The target was a bacterial DUF1980 domain-containing protein.

Target sequence: MIEIPREDYGIWYIDMQEHPERYKGKVVEFVAKVMKPKAFPSKVFYPGRMAMTCCADDTSFLGYVCRSAYAPKLNAGDWVKIRAKVRYANLSVYGGEGPVLEAENIEPAEPIEELVYFN

Starting nanobody, numbered sequentially along the chain like the target: QVQLVESGGGLVQPGRSLRLSCAASGYKRFIAYAAWYRQAPGKQRELVASIIGFSLTNYADSVKGRFTISRDNGKNTVYLQMNSLKPEDTAVYYCNVKRDTYWGQGTQVTVSS

This is the structural model for those sequences.
Amino acid sequence: MIEIPREDYGIWYIDMQEHPERYKGKVVEFVAKVMKPKAFPSKVFYPGRMAMTCCADDTSFLGYVCRSAYAPKLNAGDWVKIRAKVRYANLSVYGGEGPVLEAENIEPAEPIEELVYFN
Amino acid sequence: QVQLVESGGGLVQPGRSLRLSCAASGYKRFIAYAAWYRQAPGKQRELVASIIGFSLTNYADSVKGRFTISRDNGKNTVYLQMNSLKPEDTAVYYCNVKRDTYWGQGTQVTVSS
């Protein structure tokens, strides 16, 4: 199992897509904020974190698609700790191949106040 | 296998605009990181702009407000819109996809009277 410290979320986000060989079939554990885009199926949600760069008011939500039978019980804005198995699939929301998280466990977590910061 | 092809460079007068494109053929995954670098004669290669995920951008101070990095959601193509060009922007521009891994051959931008 690969535990993702809160301070490493940004590097991990990029690494998941740049180095699928490190994550494919592995289990990751991380804390994220729940988003639930209207177009997603009921058992799919979008866990992520808000990120910013040093020199702009530009912010973005960095997340990956996550599947769970528990997803219908989650609310947008919830903070959770997720343990998930990593797969890769071509998804229209990605416009190509990207990570799909298959949740094994989801539990409440404390909000992370700081944004993910990139230099 | 993976090849980056830059296009859109050229010779232009100060104050004009150019749009660079970088097509990532053979790259099957969505681009989580892309960047534009430039290198002027006698200088080190420098970061111009980067994009993380679909919309998180960063810019060098010298181009902020004039240049815009973007990507096509349905294609593995990264763009650099360069407005209000100055002679100091003269350089070979390189795209980078997957941090430091895939590099294009470069496209020359020359801003001169």

All structures and effects described here came from computation, not from experimental measurement.

The first candidate carried the nanobody mutation Arg29Gly in CDR1 and was predicted to diminish binding greatly. Arg29 had hydrogen-bonded to the backbone of target Gln17 and rested against Gln17, Pro20 and Glu97. Glycine offered no side chain for these contacts and may also have loosened the loop. No reliable complex emerged, and the starting design remained the running best.

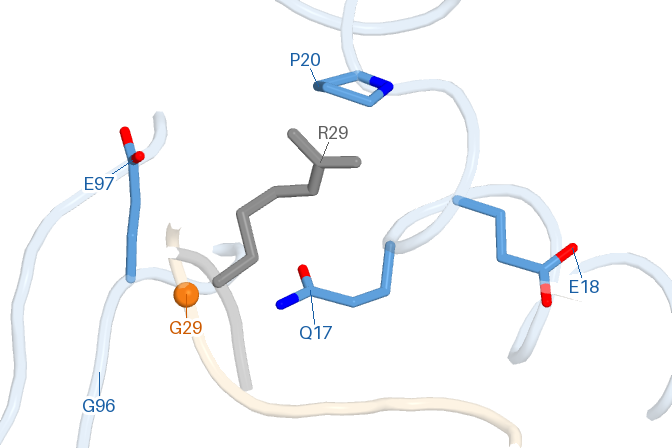
Arg29Gly on the earlier pose, with the old side chain gray, the new residue orange, and target Gln17, Pro20 and Glu97 blue. Here and below, any dashes link polar atoms that lie close in one sampled model; the text follows the consensus of the predictions, so the two can differ.

Combining Phe30Leu and Tyr33Arg in CDR1 was expected to reduce affinity sharply. The Phe30 ring had nestled among target Gln17, Tyr64, Tyr94 and Gly98, whereas Tyr33 only grazed Ile14 and Glu18. Loss of aromatic packing was a plausible cause, but the two effects could not be separated.

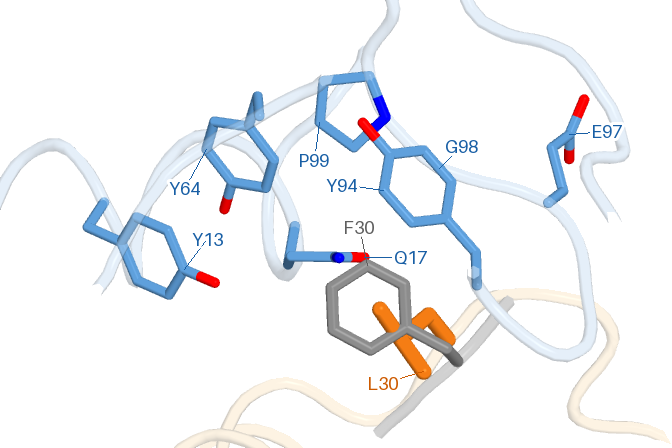
Phe30Leu among target Gln17, Tyr64, Tyr94 and Gly98.

Tyr33Ile with the CDR2 mutation Thr57Gly was predicted to diminish binding. Thr57 had hydrogen-bonded through its backbone to target Thr53 and Asp58, and through its hydroxyl to Asp58. Glycine removed that hydroxyl, although the replacement of the peripheral Tyr33 may also have contributed.

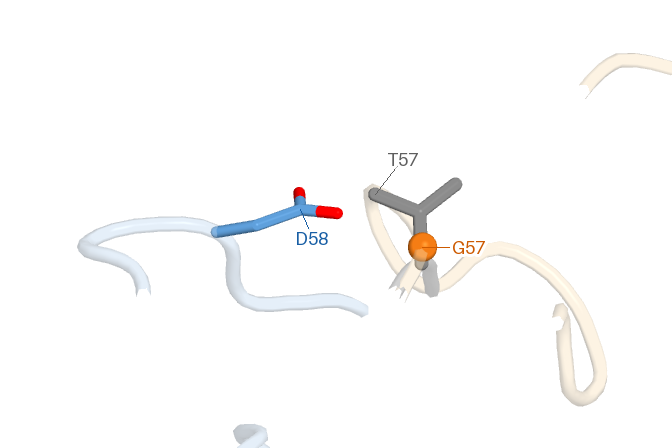
Thr57Gly on the earlier pose, beside target Asp58.

For Phe30Ala together with Gly53Arg in CDR2, a large reduction in affinity was expected. A methyl group could hardly cover the surface that Phe30 had occupied. The binder's Gly53 had just brushed target Tyr13, and a long, charged side chain there may have crowded the interface.

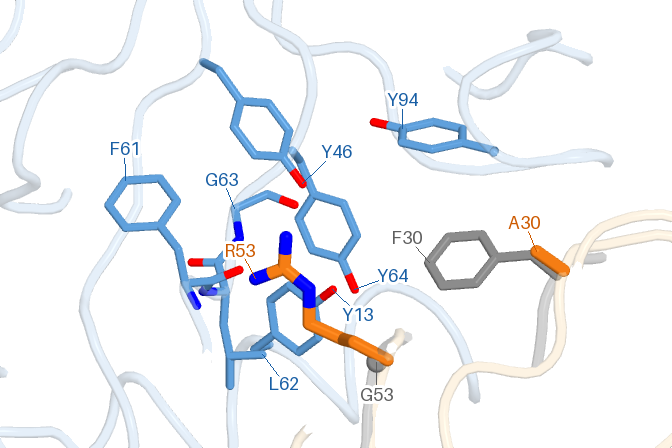
Phe30Ala and Gly53Arg on the earlier pose, near target Tyr13, Leu62, Tyr64 and Tyr94.

Leu56Phe, in CDR2, was predicted to diminish binding severely. Leu56 had fitted against target Ala51, Met52, Thr53, Thr59, Ser60 and Phe118. The candidate could not be placed reliably on the target, suggesting that this site needed leucine's shape as well as hydrophobicity.

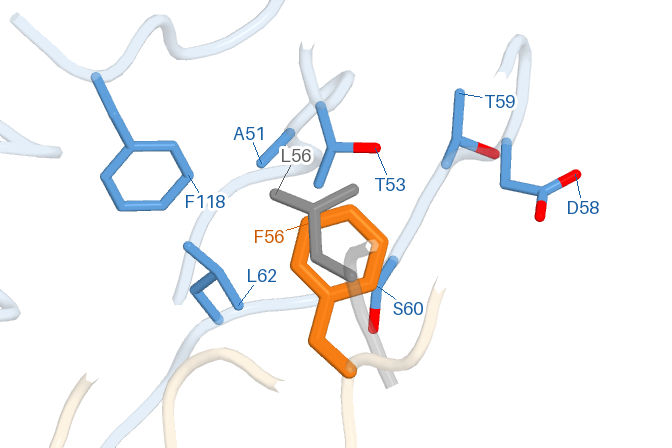
Leu56Phe with target Ala51, Thr53, Ser60 and Phe118.

The next candidate paired Arg29Ser with Tyr33His and was expected to reduce affinity greatly. Serine could donate a hydrogen bond, but probably lacked arginine's reach toward the backbone of target Gln17 and the ring of Pro20. The part played by the binder's His33 was unresolved.

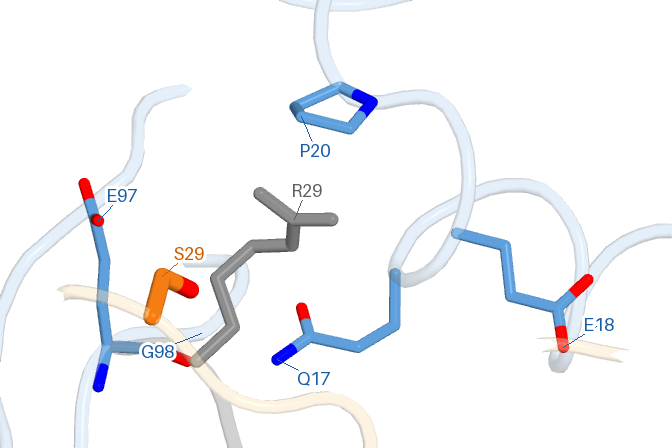
Arg29Ser on the earlier pose, near target Gln17, Pro20 and Glu97.

Arg29His and the CDR2 mutation Ile52Met were together predicted to diminish binding substantially. Histidine was shorter than Arg29 and usually uncharged. Methionine replaced a compact, branched side chain that had lain against target Tyr13, Ile14 and Phe118. Either change could have spoiled the fit.

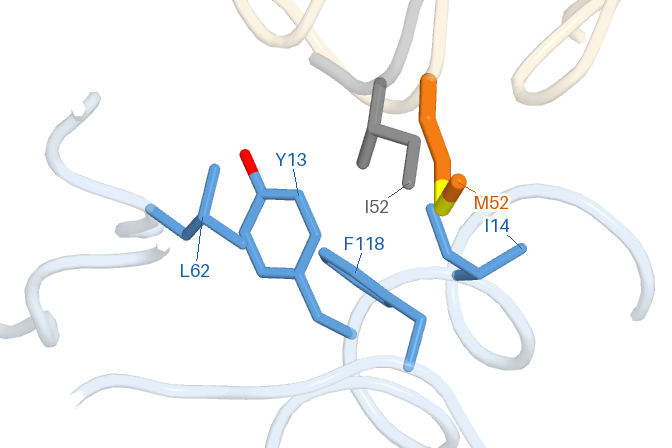
Ile52Met beside target Tyr13, Ile14 and Phe118.

A reduction in affinity was expected from Phe54Ile in CDR2. Phe54 had leaned on target Tyr94, and isoleucine may have been a poorer partner for that aromatic ring. With no dependable model of the new complex, this explanation stayed tentative.

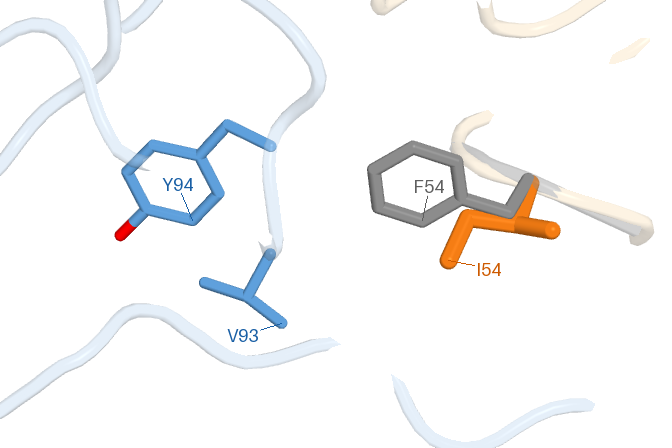
Phe54Ile next to target Val93 and Tyr94.

Phe30Trp was predicted to diminish binding greatly. Phe30 had combined ring packing near target Tyr64 and Tyr94 with backbone hydrogen bonds to Gln17 and Glu97. The larger indole may have disturbed that arrangement. Alongside the leucine and alanine candidates, this suggested a site closely matched to phenylalanine.

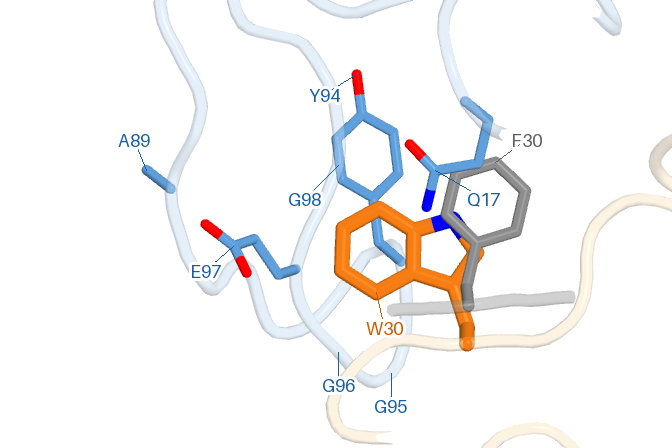
Phe30Trp on the earlier pose, with target Gln17, Tyr94 and Glu97.

In CDR3, Lys98Arg was expected to reduce affinity steeply. Lys98 had lain against target Glu18 and hydrogen-bonded to its backbone. Arginine preserved the positive charge, so its broader guanidinium group may simply have been harder to accommodate.

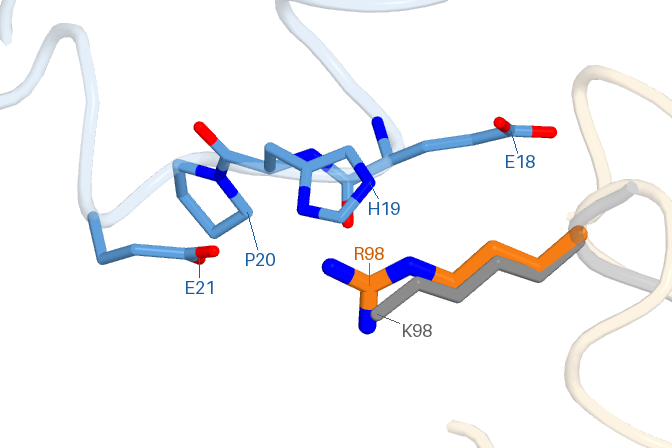
Lys98Arg on the earlier pose, beside target Glu18, His19 and Pro20.

Thr57Tyr was predicted to diminish binding heavily. Tyrosine retained a hydroxyl but carried it at the far end of a bulky ring. This probably disrupted the close hydrogen bonding of Thr57 to target Thr53 and Asp58, consistent with the earlier glycine candidate.

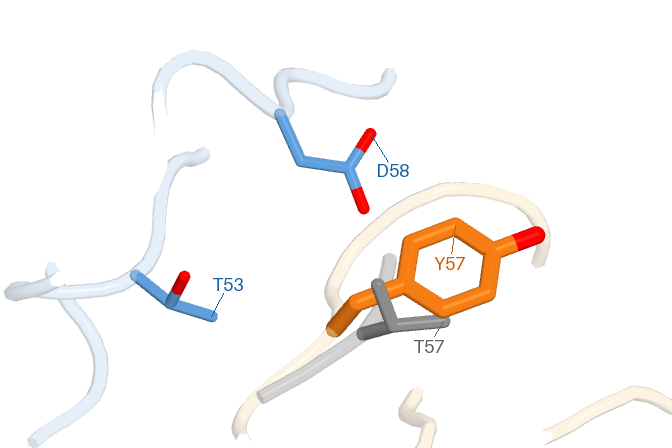
Thr57Tyr on the earlier pose, near target Thr53 and Asp58.

Ala32Leu in CDR1, together with Tyr59Lys in CDR2, was predicted to boost binding, and this candidate became the running best. Ala32 had touched only target Gln17, whereas leucine also reached Tyr13 and Ile14. The binder's Tyr59 had made no persistent contact, and lysine merely skimmed target Cys55. Fuller hydrophobic packing against the helix was the likelier explanation, though neither mutation was tested alone. Meanwhile, the binder's Phe54 lost its contact with target Tyr94, so that contact was apparently dispensable here.

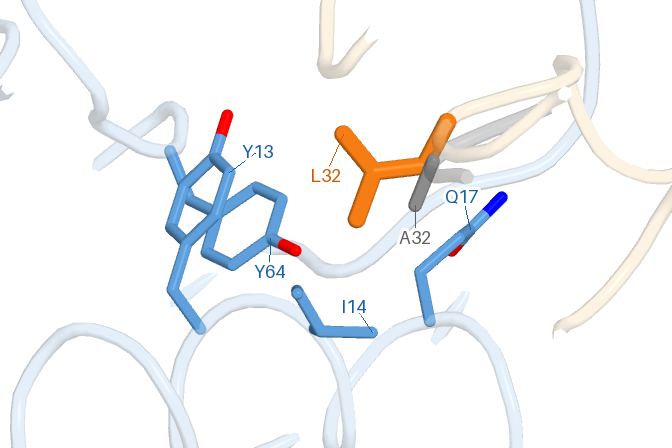
Ala32Leu against target Tyr13, Ile14 and Gln17.

Added to this new running best, Tyr33Trp and Leu56Ile were expected to reduce affinity greatly. Isoleucine branches closer to the backbone than leucine and may have fitted poorly between target Ala51, Ser60 and Phe118. Tryptophan also added bulk where Tyr33 had only lightly touched target Glu18, leaving the cause ambiguous.

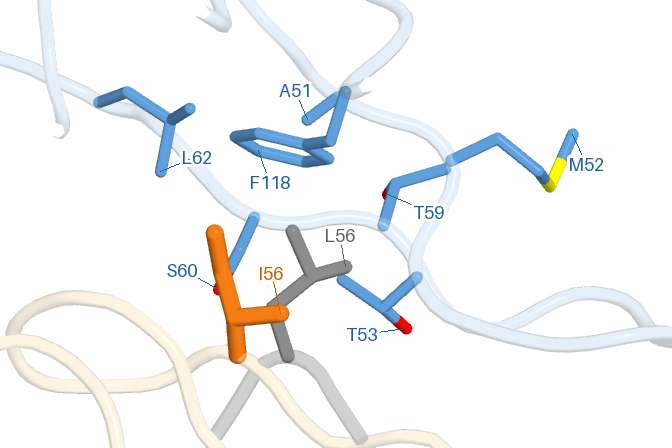
Leu56Ile among target Ala51, Met52, Ser60 and Phe118.

Lys98Ala was expected to enhance affinity and was carried forward into the running best. Alanine gave up the hydrogen bond to the backbone of target Glu18 but still rested against that residue, and the binder's Phe30 gained a contact with target Gly96. Taken with the arginine result, this suggested that a long, charged side chain cost more here, through crowding or lost hydration, than its hydrogen bond repaid.

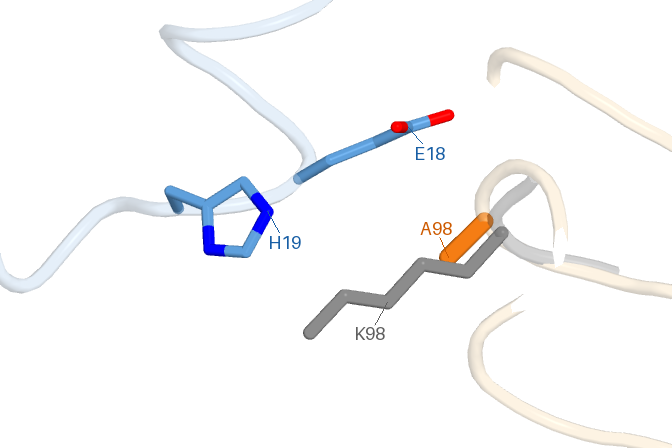
Lys98Ala beside target Glu18 and His19.

Arg29Pro with Leu32Met was predicted to diminish binding sharply. Proline could not reproduce the hydrogen bond from Arg29 to the backbone of target Gln17, and it constrained the loop. Methionine was a more flexible replacement for Leu32 against target Tyr13, Ile14 and Gln17. Since removing Arg29 alone had already been costly, the result said little about methionine.

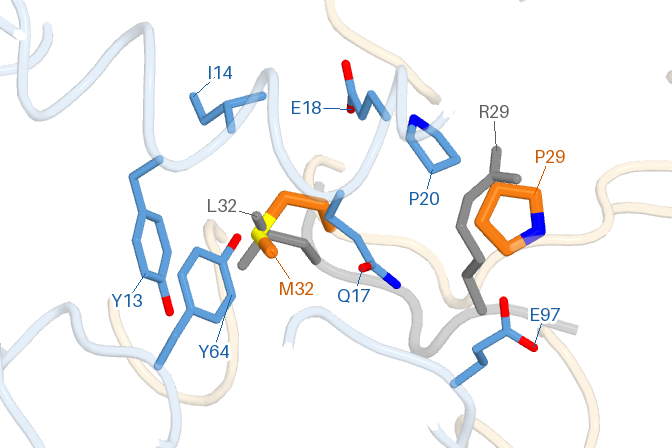
Arg29Pro and Leu32Met near target Tyr13, Ile14, Gln17 and Pro20.

A large reduction in affinity was expected for Ile52Ala. In the running best, Ile52 packed only against target Phe118, yet trimming it left no convincing complex. Its branched bulk may have both filled space at the interface and supported CDR2.

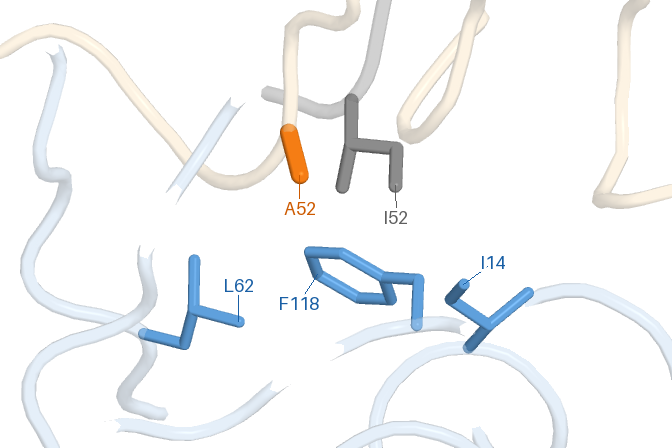
Ile52Ala with target Ile14, Leu62 and Phe118.

Arg99His, in CDR3, was predicted to boost binding and joined the running best. Histidine kept the packing on target Ile14 and Glu18 and the backbone hydrogen bond to Glu18, while a side-chain hydrogen bond replaced the salt bridge. The binder's Arg29 gained a hydrogen bond to the Glu18 backbone, and Leu56 exchanged target Thr53 for Leu62. The framework's Lys64 lost its hydrogen bond to the backbone of target Cys55. The compact ring may have let the nanobody settle more favorably, although these mixed changes did not establish a cause.

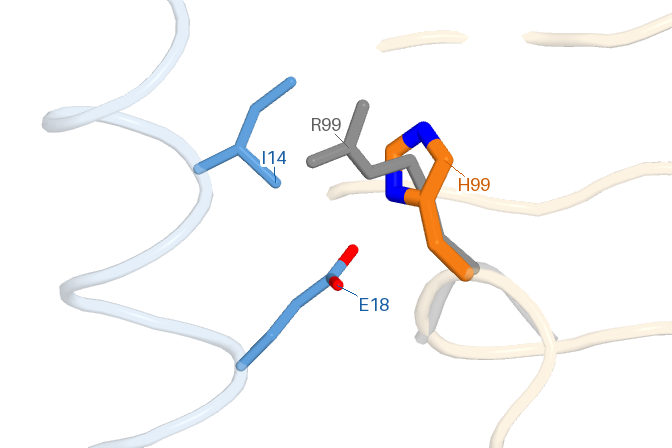
Arg99His beside target Ile14 and Glu18.

The best design overall therefore carried Ala32Leu, Tyr59Lys, Lys98Ala and Arg99His. It had a confidently modelled interface and was predicted to boost binding greatly relative to the start.

Final nanobody sequence: QVQLVESGGGLVQPGRSLRLSCAASGYKRFILYAAWYRQAPGKQRELVASIIGFSLTNKADSVKGRFTISRDNGKNTVYLQMNSLKPEDTAVYYCNVAHDTYWGQGTQVTVSS

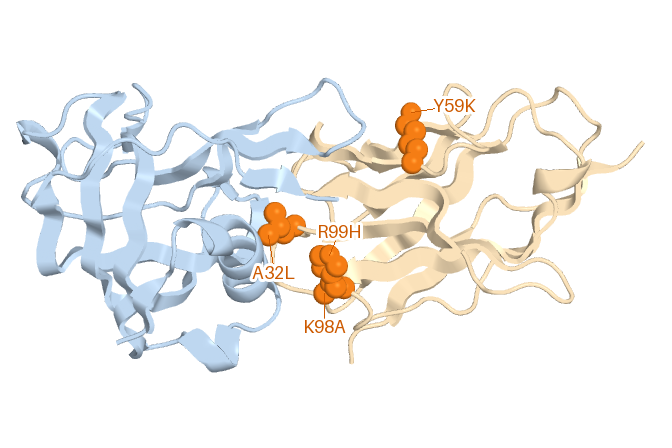
The whole final complex, with the target pale blue, the binder pale orange and the side chains that differ from the start as orange spheres.

The predictions favored close packing along the target helix bearing Tyr13, Ile14, Gln17 and Glu18. In CDR1, this meant a long hydrogen-bond donor at Arg29, a phenyl ring at Phe30 beside target Tyr64 and Tyr94, and probably a branched hydrophobic side chain at Leu32. The backbones of the binder's Lys28 and Phe30 also paired with that of target Glu97.

In CDR2, the favored residues were Ile52 and Leu56, both aliphatic and packed against target Phe118, and the small Thr57, whose backbone bonded to target Thr53. Phe54 was preferred to isoleucine despite later losing its contact. In CDR3, a small Ala98 and a compact, hydrogen-bonding His99 suited target Glu18 better than long cations did.

The models argued against shortening the binder's Arg29 or Ile52, enlarging Phe30, Leu56 or Thr57, and assuming that an acidic target residue required a salt bridge. Every candidate that replaced the binder's Tyr33 also fared worse, though always with a second mutation. Overall, the predictions favored matching shape over adding charge or bulk.